The target is RstA, an OmpR-family two-component response regulator from Gammaproteobacteria, possibly a single domain of it.

Target sequence: MQFGGLLLNQSRRHCELDGEVINLSDSEFDLLWLLASAADQVVSREFLTKSLRGIEYDGLDRTVDNKIVTLRKKLCDDSSTPKRIITVRGKGYLFVPDTW

Starting nanobody, numbered sequentially along the chain: EVQLVESGGGLVQPGGSLRLSCAASGSIYSINLMAWYRQAPGKGRELVAGIAIGDVTLYADSVKGRFTISRDNAKNTLYLQMNSLRPEDTAVYYCAFWIRYPGRSYAYTYWGQGTLVTVSS

Every structure and binding effect described here is predicted by computation rather than measured.

## Trial 1: W98K and Y106W

What happens when the binder's CDR3 takes W98K and Y106W together?

Result: The pair is predicted to be harmless, and the start remains the running best. Like the tryptophan, K98 touches target D30, and its positive charge adds a salt bridge. W106 keeps the tyrosine's contact with target D26 but loses R13, so a gain and a loss may cancel.

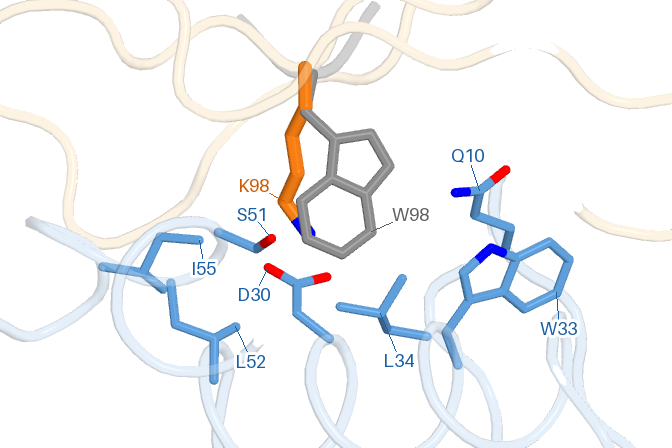
W98K near target D30, with the old side chain gray, the new one orange and target residues blue. Throughout, dashed lines are the polar contacts of just the one model drawn; the description keeps to bonds found in a majority of the models.

## Trial 2: I53H

Does I53H, in CDR2, make a difference?

Result: The modelled interaction stays about the same, so isoleucine remains. The histidine ring leaves target R53 for K50 and G54, apparently an even trade.

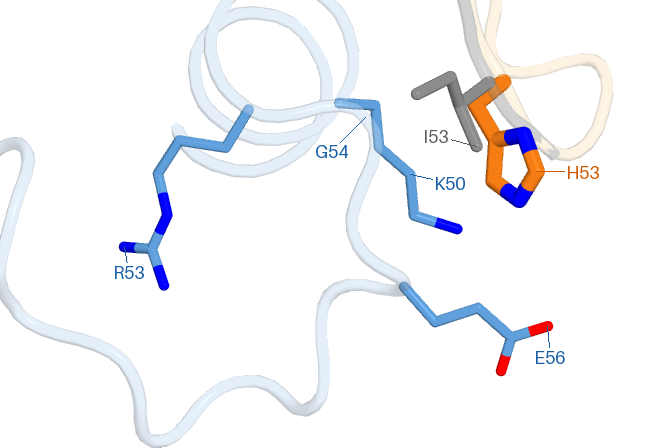
I53H with target K50, R53 and G54.

## Trial 3: I53V and S105N

What about I53V combined with S105N in CDR3?

Result: The predicted effect is neutral, and neither change is kept. The shorter valine touches target K50 instead of R53. N105 gives up serine's hydrogen bond to target D26, suggesting that this bond is dispensable.

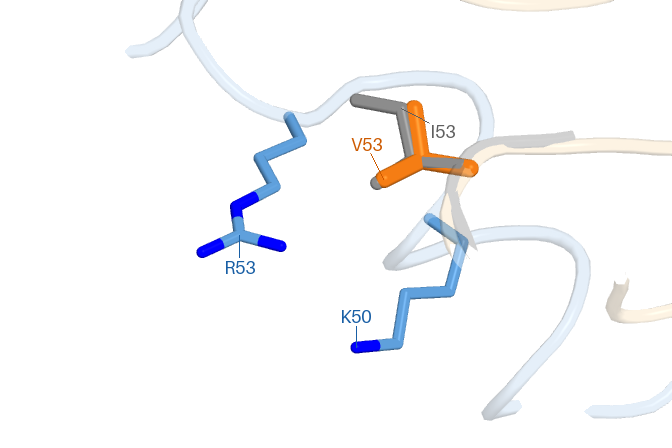
I53V beside target K50 and R53.

## Trial 4: S105G

What if S105G removes that side chain altogether?

Result: This is predicted to be harmless, and the running best stands. Glycine replaces the hydrogen bond to target D26 with one from its backbone to target R53, while binder R100 loses its bond to target G54. The serine hydroxyl again seems optional.

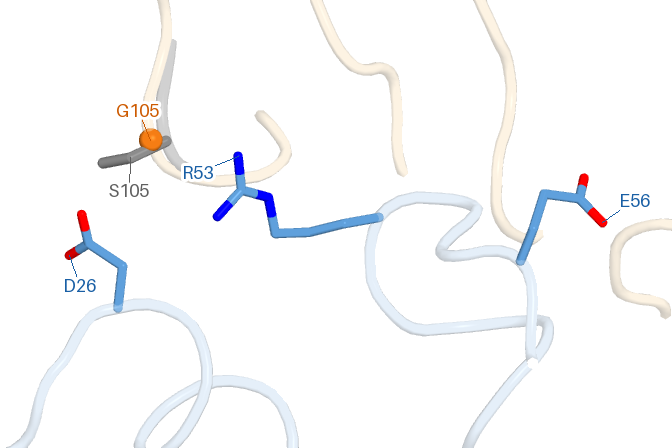
S105G with target D26, R53 and E56.

## Trial 5: W98L

How does W98L, a smaller hydrophobic side chain, compare?

Result: The modelled interaction hardly moves, so tryptophan stays. Leucine loses the contact with target D30 and only grazes S51 and L52. The large ring seems to contribute little in this design.

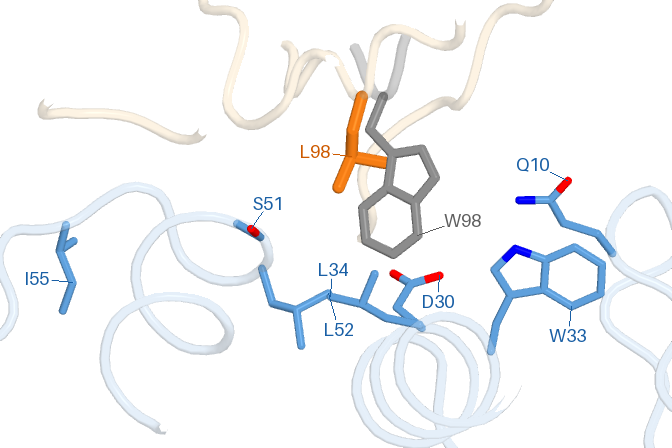
W98L among target D30, S51 and L52.

## Trial 6: S30R and A107L

What follows from S30R in CDR1 together with A107L in CDR3?

Result: The predicted effect is positive, and this becomes the running best. Binder position 30 has no lasting contact before or after. Where alanine merely brushed the target, L107 rests against L52 and hydrogen-bonds through its backbone to D30. Binder Y37 also gains a bond to the backbone of target S37. Better hydrophobic filling is plausible, though neither change is tested alone.

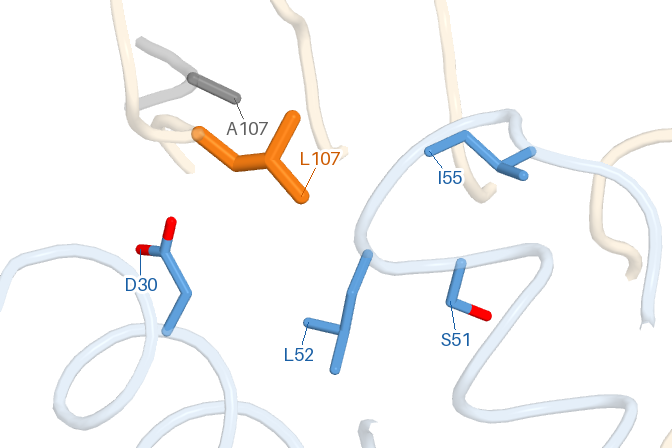
A107L with target D30, L52 and I55.

## Trial 7: L33K and G54W

How does the binder respond to L33K in CDR1 and G54W in CDR2?

Result: The pair is predicted to be very harmful and is dropped. The variant cannot be placed reliably on the target, so its contacts are unknown. Binder L33 lay against target F47 and S51, where burying a charge could be costly. Binder G54 had no stable contact, but tryptophan there might distort the loop.

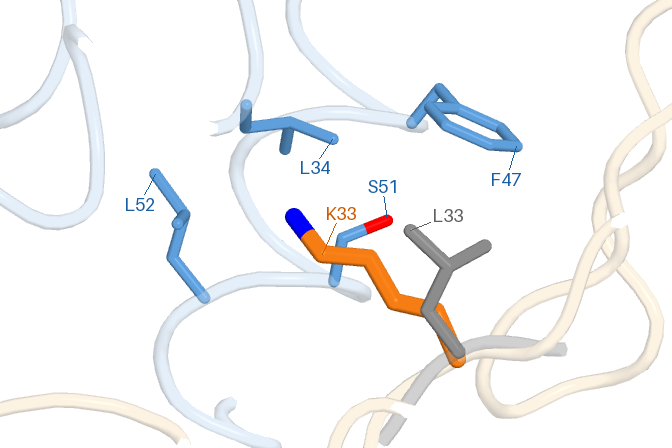
L33K laid onto the earlier design's pose, near target F47 and S51.

## Trial 8: I53T and L107A

What if I53T accompanies L107A, a return to alanine?

Result: The modelled interaction gets weaker, and both are discarded. T53 gains a hydrogen bond to the backbone of target K50, but A107 loses the contact with target L52 and the bond to D30. Since position 53 tolerated earlier changes, losing leucine is the likelier cause.

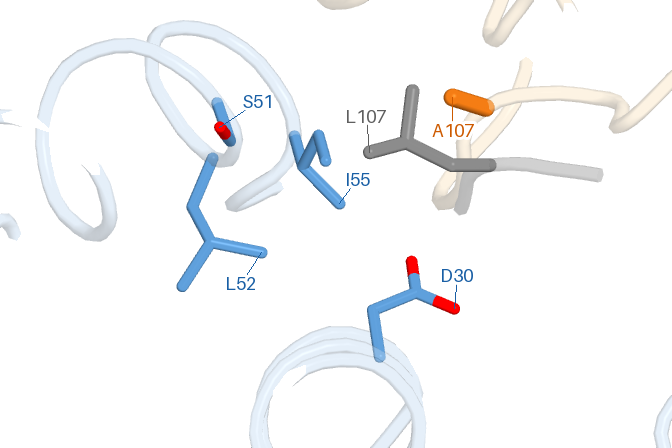
L107A with target D30, L52 and I55.

## Trial 9: N32M

What does N32M do in CDR1?

Result: It is predicted to be harmful, so asparagine stays. Methionine touches target S51 and R53 but cannot reproduce the amide's hydrogen bond to the S51 backbone. Binder Y108 also loses target Q10 and S11. This site seems to favor a polar partner over nonpolar contact.

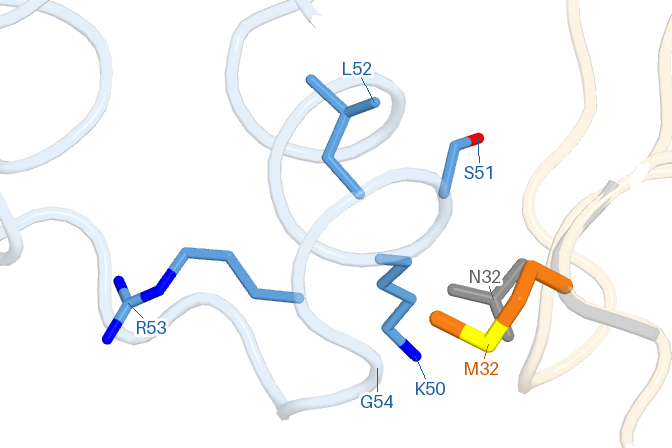
N32M near target S51 and R53.

## Trial 10: G50L and V56H

Where do G50L and V56H, both around CDR2, lead?

Result: The predicted effect is strongly negative, and the running best is unchanged. L50 reaches target L34 and F47, where glycine hardly made contact. H56 retains F47 but loses valine's contacts with target E46 and K50, and binder A52 loses K50 too. Added bulk may push this loop out of place.

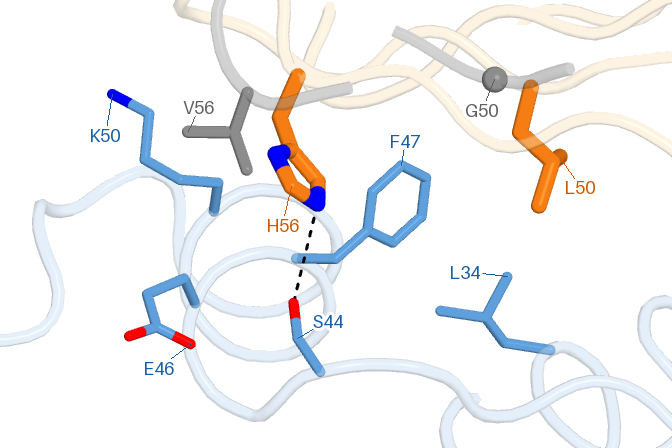
G50L and V56H around target L34, E46, F47 and K50.

## Trial 11: R100K and L107M

Do two conservative CDR3 changes, R100K and L107M, matter?

Result: The modelled interaction weakens, so neither is adopted. Neither arginine nor lysine at 100 holds a contact in this comparison. M107 touches target D30, S51 and L52 but lacks leucine's backbone bond to D30, while binder W98 loses target L34 and S37. Flexible methionine may position the loop less well.

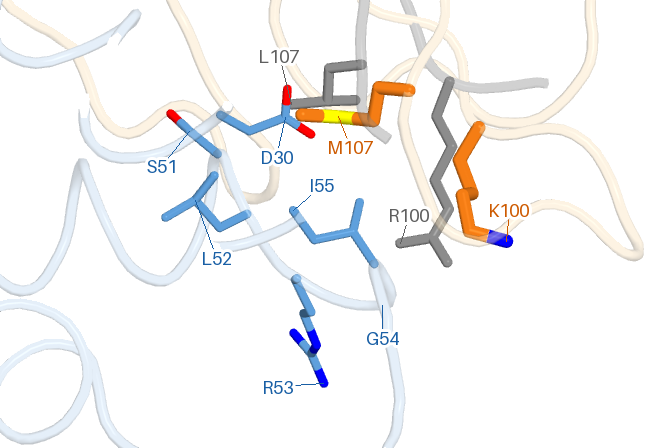
R100K and L107M with target D30, L52 and I55.

## Trial 12: L58I and Y106N

What comes of L58I in CDR2 with Y106N in CDR3?

Result: Together they are predicted to be very harmful and are set aside. I58 preserves leucine's contacts with target V43 and F47. N106 keeps target D26 but loses R13, and binder Y108 detaches from Q10 and S11. Tryptophan at 106 also lost R13 with no net penalty, so the missing aromatic bulk may matter more, though I58 could contribute.

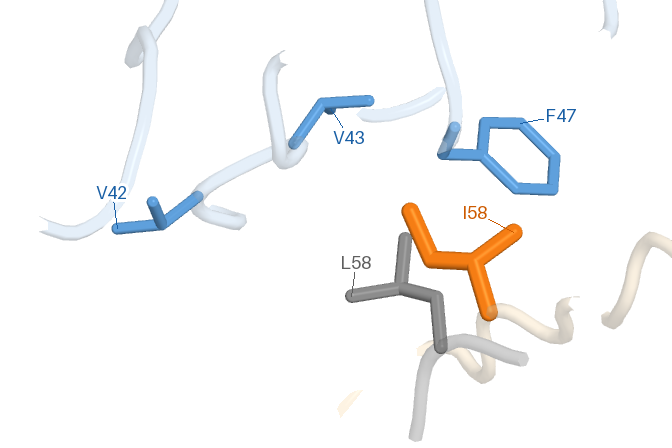
L58I beside target V42, V43 and F47.

## Trial 13: R100L and S105P

How do R100L and S105P fare together?

Result: The modelled interaction gets stronger, giving a new running best. L100 finds a hydrophobic partner in target I55, where arginine had no settled contact. P105 gives up the bond to target D26 but may stiffen the loop. Binder R30 now hydrogen-bonds to the backbone of target G54. The credit cannot be divided between the changes.

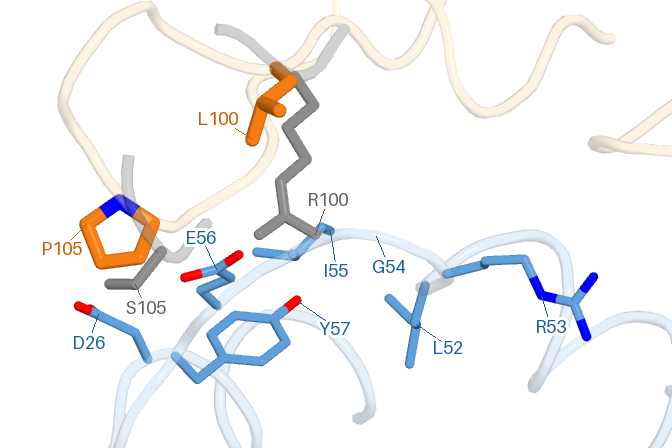
R100L and S105P with target D26, G54 and I55.

## Trial 14: L58R and Y108L

What is the effect of L58R plus Y108L in CDR3?

Result: The predicted effect is sharply negative, and both are rejected. No trustworthy binding arrangement emerges, so only the old contacts offer clues. Arginine would bring a long, charged side chain to target V43 and F47. Leucine at 108 cannot make tyrosine's hydrogen bond to target S11. Either could be responsible.

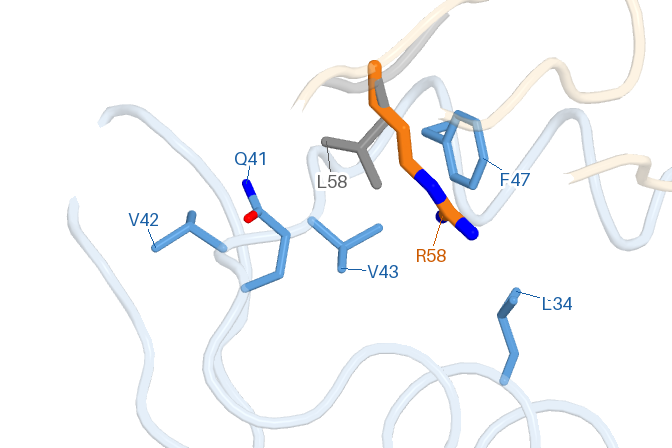
L58R laid onto the earlier design's pose, near target V43 and F47.

## Trial 15: L100F

What if L100F puts an aromatic ring at position 100?

Result: The modelled interaction gets much weaker, so leucine remains. Phenylalanine still touches target I55, but binder R30 and Y37 lose their bonds to the backbone of target G54 and S37. The rigid ring may shift the surrounding interface.

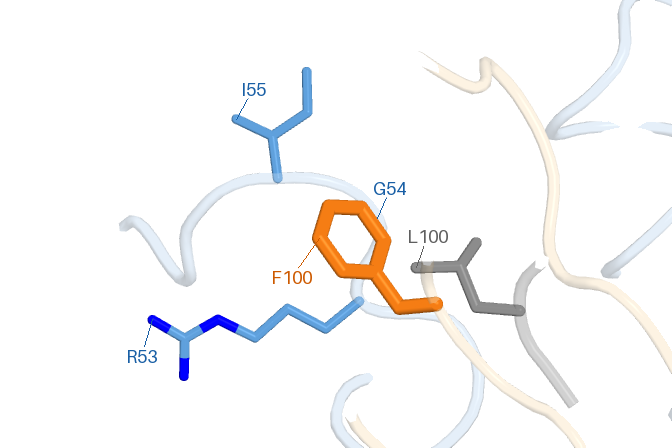
L100F with target R53, G54 and I55.

## Trial 16: N32L and L107G

How does the design take N32L with L107G?

Result: The combination is predicted to be very harmful and is not carried forward. L32 loses asparagine's hydrogen bonds to the backbone of target S51 and R53. G107 loses both the bond to target D30 and the contact with I55. Both losses echo earlier trials, but their shares are unknown.

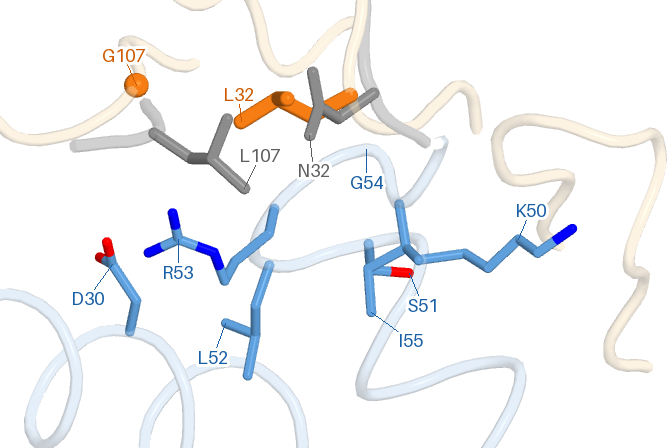
N32L and L107G with target D30, S51, R53 and I55.

## Trial 17: R30Y

What does R30Y do on its own?

Result: Its predicted effect is strongly negative, so arginine stays. Binder R30 hydrogen-bonded to the backbone of target R53 and G54, whereas tyrosine holds no contact. Binder L100 and L107 also lose their links to target I55 and D30, respectively. Arginine's reach and hydrogen-bond donors appear to secure this edge.

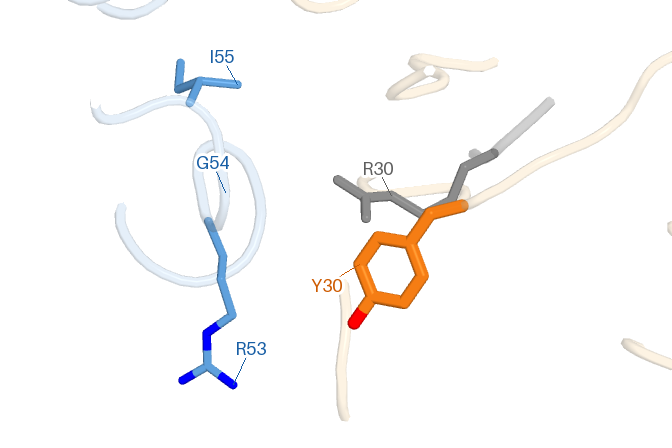
R30Y near target R53, G54 and I55.

## Trial 18: L58Q

What happens when L58Q makes position 58 polar?

Result: The change is predicted to be helpful and joins the running best. Glutamine keeps leucine's contacts with target V43 and F47 and adds hydrogen bonds to the backbone of V42 and S44. Its uncharged amide seems to satisfy exposed backbone groups without sacrificing the packing.

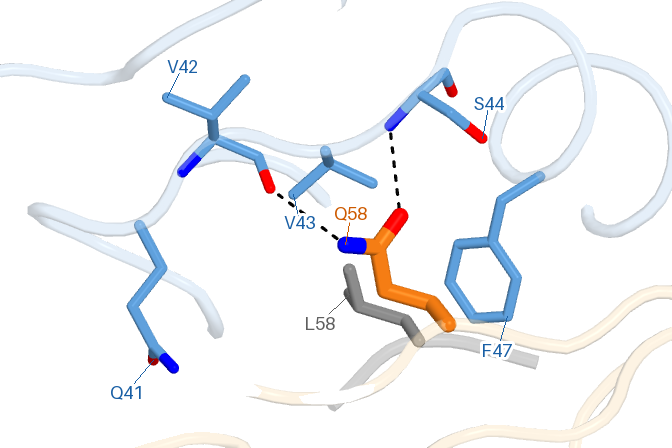
L58Q with target V42, V43, S44 and F47.

## Trial 19: L107Y and T109Q

What do L107Y and T109Q bring to CDR3?

Result: The modelled interaction becomes far weaker, and neither is retained. Y107 bonds to the backbone of target L52 and R53, but loses leucine's backbone bonds to R13 and D30 and its contact with I55. Q109 still bonds to target Q10 and W33, though without threonine's backbone bond to Q10. The larger side chains may displace the loop.

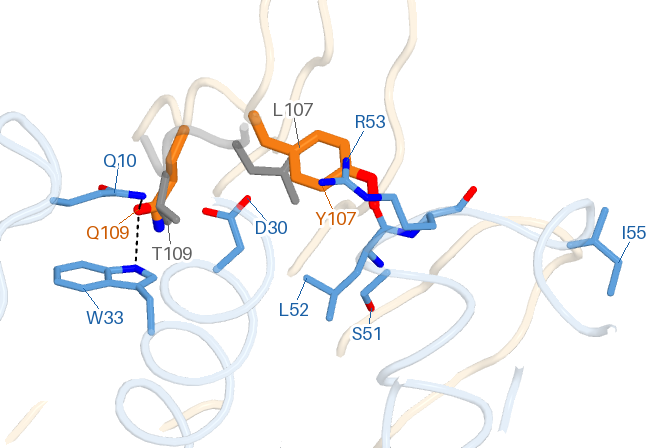
L107Y and T109Q with target Q10, D30, W33, L52 and I55.

## What the target favors

The overall best comes from trial 18 and carries S30R, L58Q, R100L, S105P and A107L. Its modelled interaction is much stronger than the start's, with a confidently predicted interface.

Final sequence: EVQLVESGGGLVQPGGSLRLSCAASGSIYRINLMAWYRQAPGKGRELVAGIAIGDVTQYADSVKGRFTISRDNAKNTLYLQMNSLRPEDTAVYYCAFWILYPGRPYLYTYWGQGTLVTVSS

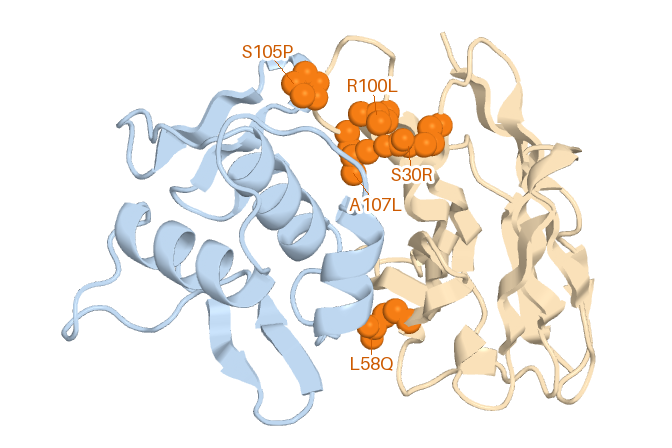
The final complex, with the target pale blue, the binder pale orange and side chains that differ from the start as orange spheres.

The predictions favor side chains that hydrogen-bond to the target's backbone: binder R30 to G54, N32 to S51 and R53, and Q58 to V42 and S44. Each outperforms an alternative in a single change.

Around target F47, they favor the compact nonpolar side chains of binder L33, A52 and V56, with glycine at 50. Beside target I55, leucine is preferred at binder positions 100 and 107. Binder Y106, Y108 and T109 cover target R13, D26, Q10, S11 and W33, and the predictions support keeping them, although they were changed only in pairs. Binder positions 53, 98 and 105 appear more forgiving.

The predictions argue against tyrosine at binder position 30, nonpolar side chains at 32 and phenylalanine at 100. Less certainly, they discourage added charge or bulk around target F47, and replacing binder L107 with anything smaller, more flexible or aromatic.